Antibody recognition of a bacterial DUF4911 domain-containing protein

The site on this bacterial DUF4911 domain-containing protein mixes aliphatic side chains with charged ones across strands, loops and helices. An antibody Fv must cover the nonpolar surface without stripping water from polar groups and leaving them unpartnered. All structures and binding effects here are computed estimates, with no experimental test.

Target sequence: MQVLPEECSVRNYLIDPYQIHYLRFIIEAYPGMAVVSTVDSTLGLVSIAVAPGCESDILQILEAERETLKLSEVDLNS

Starting Fv: VH: EVQLVESGGGLVQPGGSLRLSCAASGLTISDYYMSWVRQAPGKGLEWVSVFLPDGSTNNADSVKGRFTISRDNSKNTLYLQMNSLRAEDTAVYYCARPIGNVGMGVWGQGTTVTVSS VL: DIQMTQSPSSLSASVGDRVTITCRASQSSSSVINWYQQKPGKAPKLLIYAGEWLESGVPSRFSGSGSGTDFTLTISSLQPEDFAIYYCQEADLGTHTYTFGPGTKVDIK

Folding the sequences together gives this model.
């Protein structure tokens, strides 16, 4: 089951910069669901590209870790 | 432990120039966004300028073309070069560092600039 | 053109009161809201960052909430040390610009 790049949904988050490694660890535990990219490591700004059909699962994971990550969703579209 | 100490404030005539310094200790300034924020007497806070880790900068519209933020990593010091000073530039100038999520969590004590003829 | 407002501009309250301060921010989609406390003669102190998260060492009686253009700082039970001026700030993560609100003064009743 291959996911085309243009079918991934992308969400941007501001998190505790010291927790970027933890976020990657969590996401890597679920192979094929999402890709984490660091947009600005100093600010803790990350981008998560979510495979189609995995959005609900990823959002549940993020909500469960919300306090640990100090997570806030942001929209980087200008 | 983490400290920002501003210096270089004083009395200057309109049209004059002044350079402010912010000496940092307990942190390496090149790892962080660094900002200047000012406060006119009896007034609110106004952001002035930011220096990014990648070396880029941005100034508030009110000071564009007149103020230049810079950094000397070997001295762990941030600067604000202020040219063409006006009376409305009279303020206490703070050096500030965002912590993580863009909140300015570390501030200096401020240095006072008075622009008066 | 970003304009921020705060309401009220000042208030008087007693120790133990619940205090609510509101801030109206721009529609910028790439921004977050921070809250600061400033006492006379002192530098500002960060209380809340990114709308809701407490800065380390800030008492839990402070909380932040809101979305879109309307944001709120709440002090659940005002203490003597909380009499100060409070500022909201919009931080635009895309343009690296920052805008402070005009401030709200909290005085002893």

Numbering is sequential along each chain. Binder residues are marked VH or VL, and unmarked residues belong to the target. Each variant is compared with the parent sequence, the best design up to that point.

1. The predicted grip of the VH N101F variant on the target loosens. In CDR-H3, VH Asn101 rests against Leu14, and the phenyl ring extends that contact to Ile15, Asp16 and Lys70, while VL Ser29 draws away from Asp75. The ring may cover polar groups without offering them a hydrogen bond. The parent sequence stays.

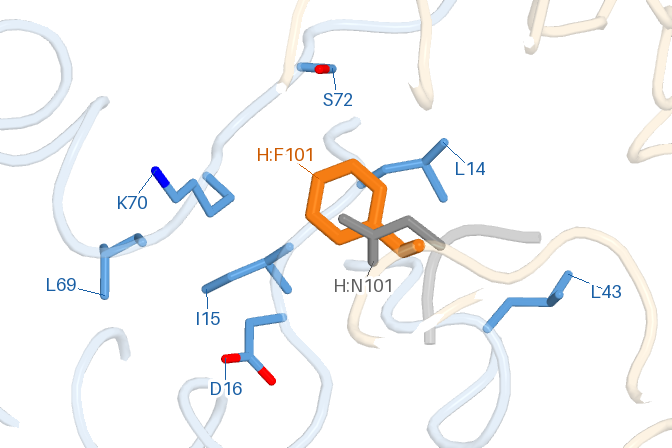
VH N101F near Leu14, Ile15, Asp16 and Lys70, with the old side chain gray, the new one orange and target residues blue. Here and below, any dashes link polar atoms that lie close in one sampled model; some don't hold up in repeat predictions, and the text doesn't count them.

2. The predicted consequence of VH N101H with VL S30L and Y49I is greatly weakened binding. In the parent, VH Asn101 meets Leu14, VL Ser30 of CDR-L1 engages Asp75 and Leu76, and framework residue VL Tyr49 grazes Lys70. The variant cannot be placed reliably on the target, so no single replacement can be blamed. All are discarded.

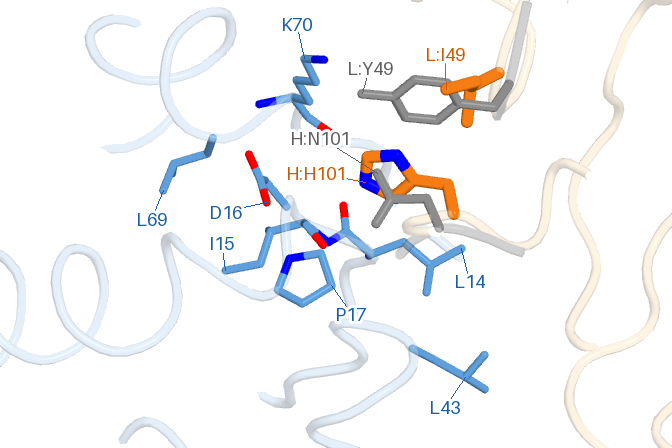
VH N101H and VL Y49I, with Leu14, Asp16 and Lys70.

3. When VH I99A is applied, binding is expected to strengthen. Neither side chain at this CDR-H3 position holds a steady target contact. VH Val102 takes over Leu14 from VH Asn101, and CDR-L1 loses some of its hold on Asp75. These shifts do not explain the gain, though a smaller residue may let the loop settle differently. The variant becomes the parent sequence.

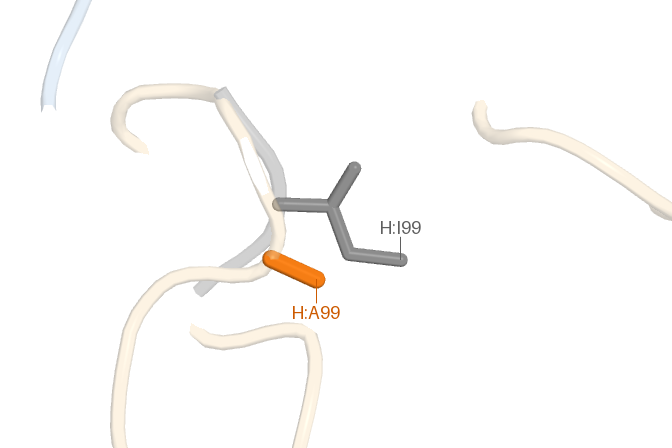
VH I99A, with no target residue near enough to draw.

4. Carrying VH Y32V and Y33F with VL S30P, the binder forms a predicted interaction that roughly matches the parent's. In CDR-H1, VH Val32 still meets Thr42, while VH Phe33 keeps Leu43 but lacks the hydroxyl that bonded to Asp40. VL Pro30 gives up Asp75, but VL Ser31 bonds to that residue's backbone and VL Thr95 reaches Ser78. Gains may offset losses, and the parent is retained.

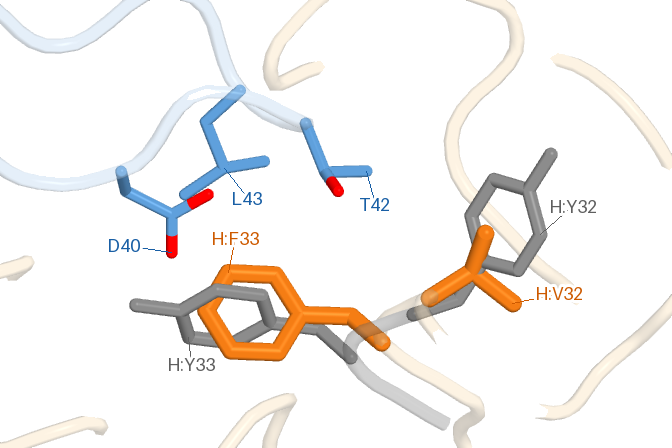
VH Y33F and Y32V beside Asp40, Thr42 and Leu43.

5. The modeled grip of the VH V102Y variant loosens. Valine in this CDR-H3 position lies against Leu14, whereas tyrosine meets Asp16 and Pro17 and hydrogen-bonds to the aspartate. An exposed hydrogen bond competes with water and may not repay the lost aliphatic contact. Valine stays.

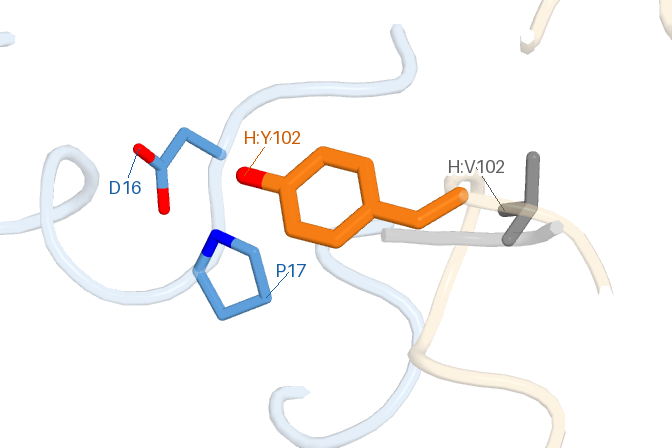
VH V102Y near Asp16 and Pro17, with the old binder laid onto the new pose.

6. The computed consequence of VL G94N is strengthened binding. Glycine makes no steady contact from this CDR-L3 position, and asparagine only brushes Leu76 and Asn77. However, VL Leu93 now lies against Val74 and Leu76, and VL Trp53 against Leu71. Replacing flexible glycine may steady the loop and seat the neighboring leucine. This variant is the new parent sequence.

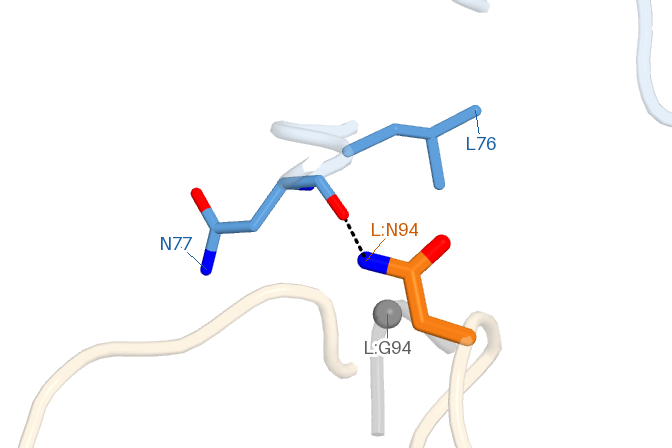
VL G94N beside Leu76 and Asn77.

7. When VH G100S and N101Y are applied with VL T97L, predicted binding weakens. VH Tyr101 covers Leu14, Ile15 and Asp16 and bonds to the Lys70 backbone, where asparagine had no steady contact. VL Ser29 also engages Asp75. VH Ser100 loses glycine's light touch on Asp16 and Pro17, and VL position 97 remains uninvolved. The mostly added contacts do not account for the decline, and the parent stands.

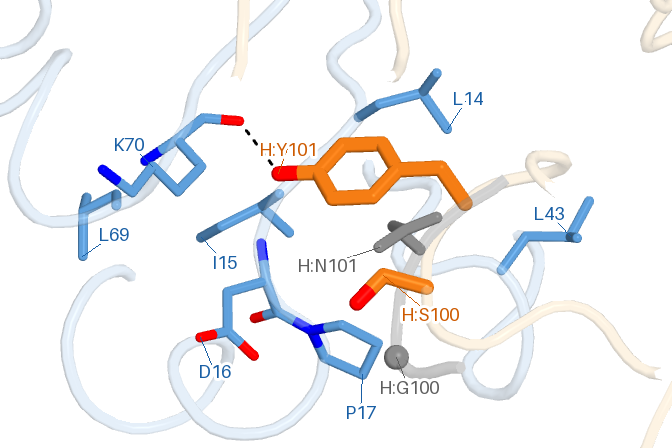
VH N101Y and G100S, with Leu14, Ile15, Asp16, Pro17 and Lys70.

8. Carrying VH Y33Q and V102G with VL S30G, the binder forms a weaker predicted interaction than the parent does. VH Gln33 loses the tyrosine's bond to Asp40 and only skims Thr42 and Leu43, while VH Gly102 abandons Leu14. VL Gly30 trades Leu76 for a backbone bond with Asp75. Lost nonpolar coverage plausibly outweighs scattered gains, such as a bond from VH Tyr32 to Tyr18. None of the replacements is kept.

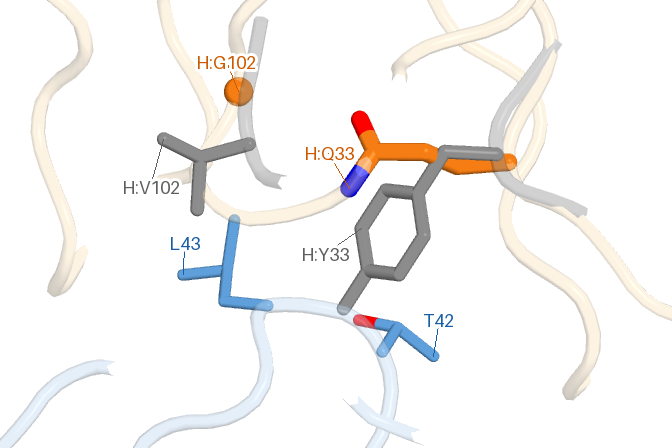
VH Y33Q and V102G near Thr42 and Leu43, with the old binder laid onto the new pose.

9. The predicted grip of the VL L93S variant loosens sharply. Leucine in CDR-L3 nestles among Leu14, Val74 and Leu76, but with serine no dependable binding arrangement emerges. A short polar side chain presumably cannot shield this aliphatic cluster from water. Leucine is retained.

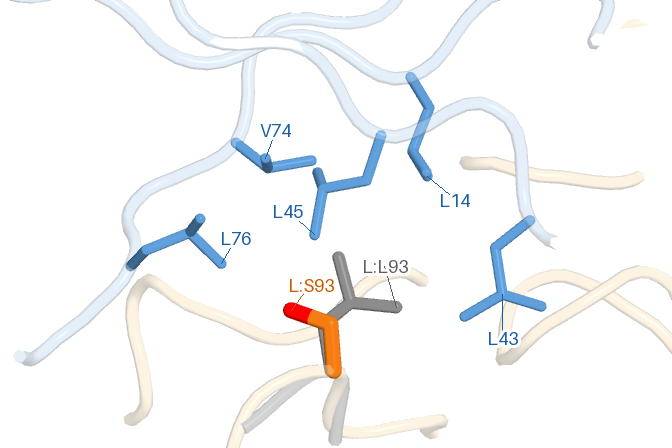
VL L93S near Leu14, Val74 and Leu76, with the variant laid onto the earlier design's pose.

10. The modeled consequence of VH P98I, G100S and N101Y is strengthened binding. VH Ile98 grazes Thr42 and Leu43, where proline had no steady contact. VH Ser100 rests on Pro17 and pairs its backbone with that of Thr42. VH Tyr101 covers Leu14, Ile15, Asp16 and Lys70, and hydrogen-bonds to the backbones of Asp16, Leu43, Leu69 and Lys70. Some older contacts go, including that of VH Val102 with Leu14. Variant 7 had the same serine and tyrosine but kept VH Pro98 and carried VL T97L, suggesting that replacing the rigid proline lets CDR-H3 align with the target backbone. All three replacements enter the parent sequence.

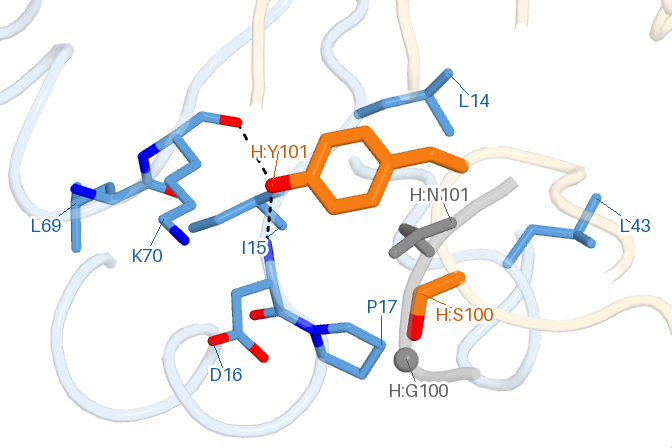
VH N101Y and G100S among Leu14, Asp16, Pro17, Leu43, Leu69 and Lys70.

11. When VL L54V is applied, predicted binding persists essentially unchanged. The CDR-L2 leucine only brushes Lys70, and the shorter valine has no steady contact. That marginal touch appears dispensable, and the parent is kept.

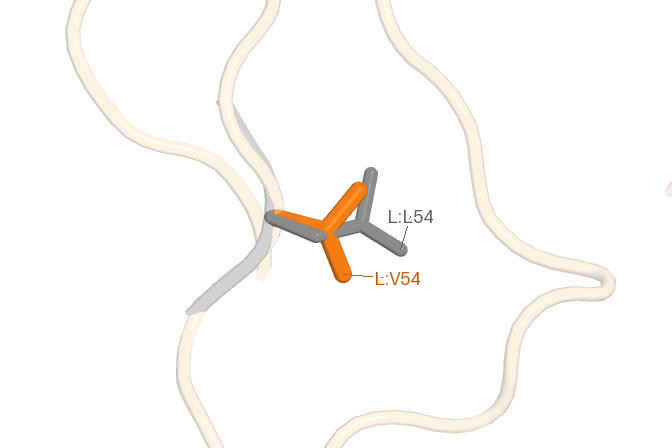
VL L54V, with no target residue within drawing range.

12. Carrying VH Y32S with VL V32Y and N94V, the binder forms a far weaker predicted interaction than the parent does. VH Ser32 keeps little of the ring's contact with Thr42. VL Tyr32 adds Ser72, Glu73 and Val74 to valine's contact with Leu14. VL Val94 touches Leu76 but loses the hydrogen bond that asparagine makes to its backbone in this parent. Bonds from VH Tyr101 to Lys70 and VL Ser29 to Asp75 also vanish. The new ring may displace its neighbors, though the causes cannot be separated. The variant is dropped.

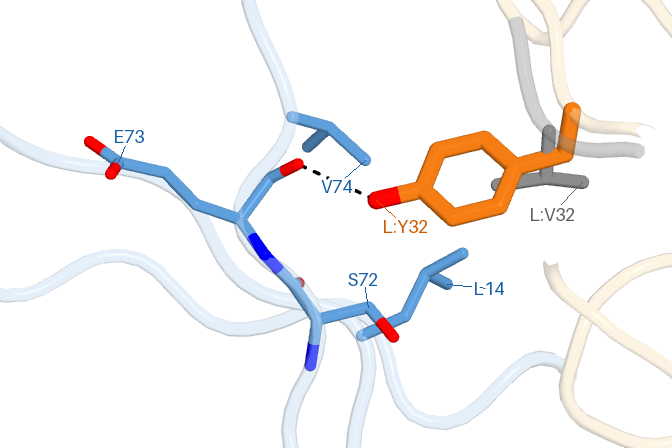
VL V32Y beside Leu14, Ser72, Glu73 and Val74.

13. The computed grip of the VH L52G variant neither tightens nor loosens appreciably. This CDR-H2 position has no steady target contact with either residue, so its side chain seems to matter little. The parent remains.

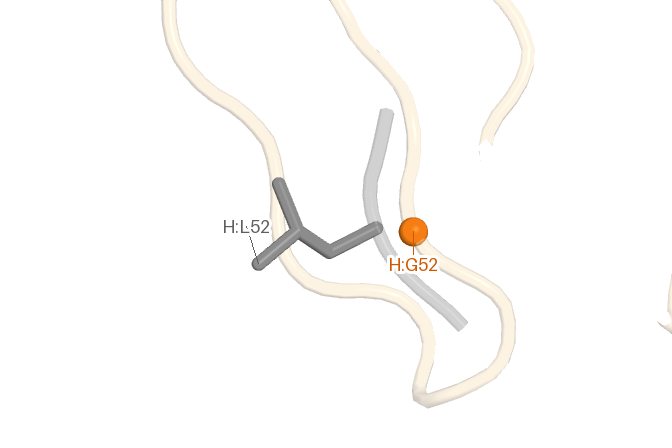
VH L52G, with no target residue close enough to show.

14. The predicted consequence of VL T97L is preserved binding. Neither threonine nor leucine engages the target from this CDR-L3 position. Its neutrality here suggests that it did not cause the decline in variant 7, although the parent differs. It is not adopted.

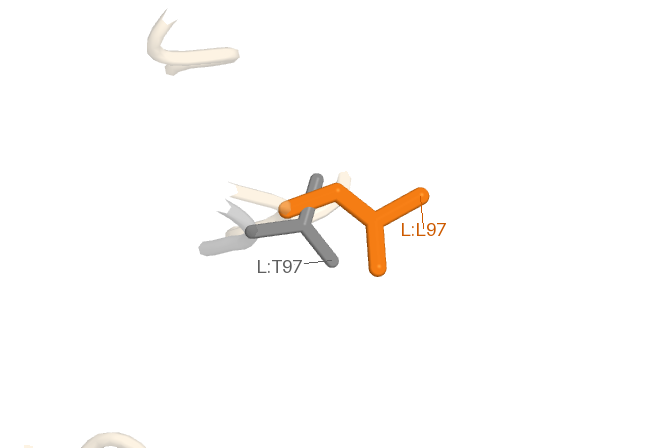
VL T97L, too far from the target for any of its residues to appear.

15. When VH Y32M is applied, binding is expected to stay about the same. Methionine only skims Thr42, against which tyrosine rested, and hydrogen bonds from VH Asp31 to Thr42 and VL Trp53 to Ser72 disappear. Together with variant 4, this suggests that the ring is not essential. The parent is unchanged.

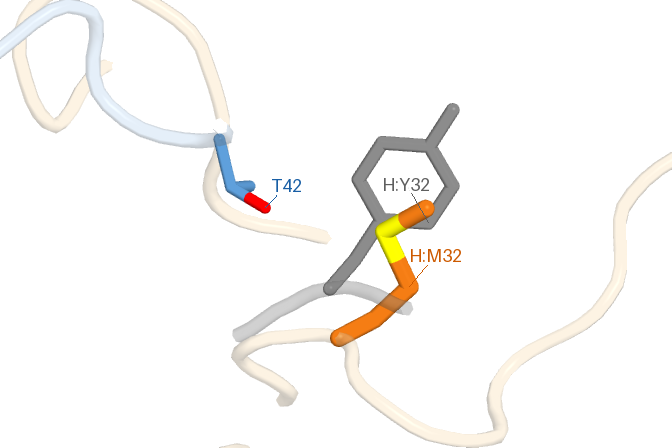
VH Y32M beside Thr42.

16. Carrying VH Y101T, the binder forms a predicted interaction far weaker than the parent's. Threonine keeps none of the tyrosine's contacts, and the backbone pairings of VH Ser100 with Thr42 and VL Ser29 with Asp75 go too. Added VL contacts with Leu71 and Leu76 do not compensate. The tyrosine appears both to fill its site and to hold the surrounding loop in place, and it stays.

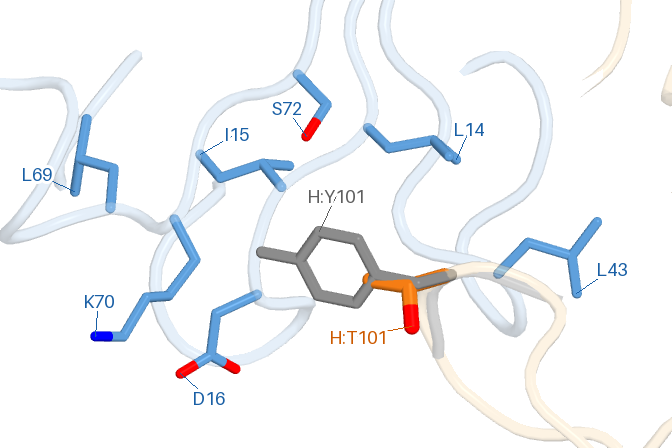
VH Y101T, with Leu14, Ile15, Asp16, Leu43, Leu69 and Lys70.

The best design is variant 10, which carries VH P98I, I99A, G100S and N101Y with VL G94N. Its interface is modeled with confidence, and its predicted binding is far better than that of the starting Fv.

Final Fv: VH: EVQLVESGGGLVQPGGSLRLSCAASGLTISDYYMSWVRQAPGKGLEWVSVFLPDGSTNNADSVKGRFTISRDNSKNTLYLQMNSLRAEDTAVYYCARIASYVGMGVWGQGTTVTVSS VL: DIQMTQSPSSLSASVGDRVTITCRASQSSSSVINWYQQKPGKAPKLLIYAGEWLESGVPSRFSGSGSGTDFTLTISSLQPEDFAIYYCQEADLNTHTYTFGPGTKVDIK

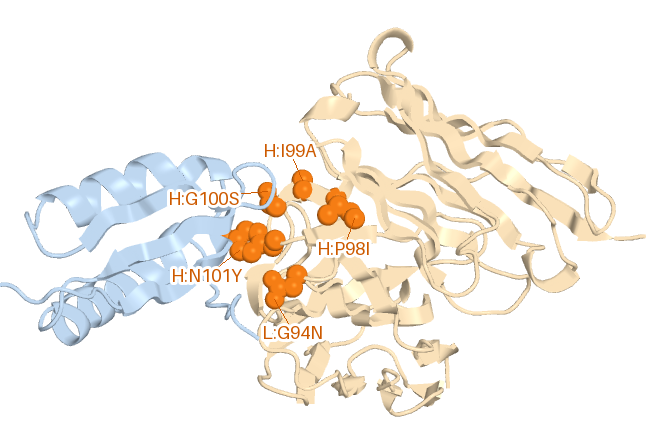
The final complex, with the target pale blue, the binder pale orange and side chains that differ from the start as orange spheres.

The predictions favor nonpolar coverage joined to hydrogen bonds with the target backbone. VH position 101 calls for tyrosine, whose ring covers Leu14 and its neighbors and whose hydroxyl can meet backbone groups, but the benefit appears only in the loop with VH Ile98, Ala99 and Ser100. VL position 93 needs an aliphatic side chain such as leucine against Val74 and Leu76, with asparagine preferred to glycine beside it.

Around these anchors, VH Tyr33 meets Asp40, Thr42 and Leu43, and VL Ser29 pairs with the Asp75 backbone. VL Glu52 forms a salt bridge with Arg66, and VL Trp53 lies along Arg66, Glu67 and Lys70, although neither was varied. VH positions 32 and 52 and VL positions 54 and 97 tolerate some change. The models argue against small polar residues at either anchor, against tyrosine for VH Val102, and against adding an aromatic ring merely because it touches more of the target.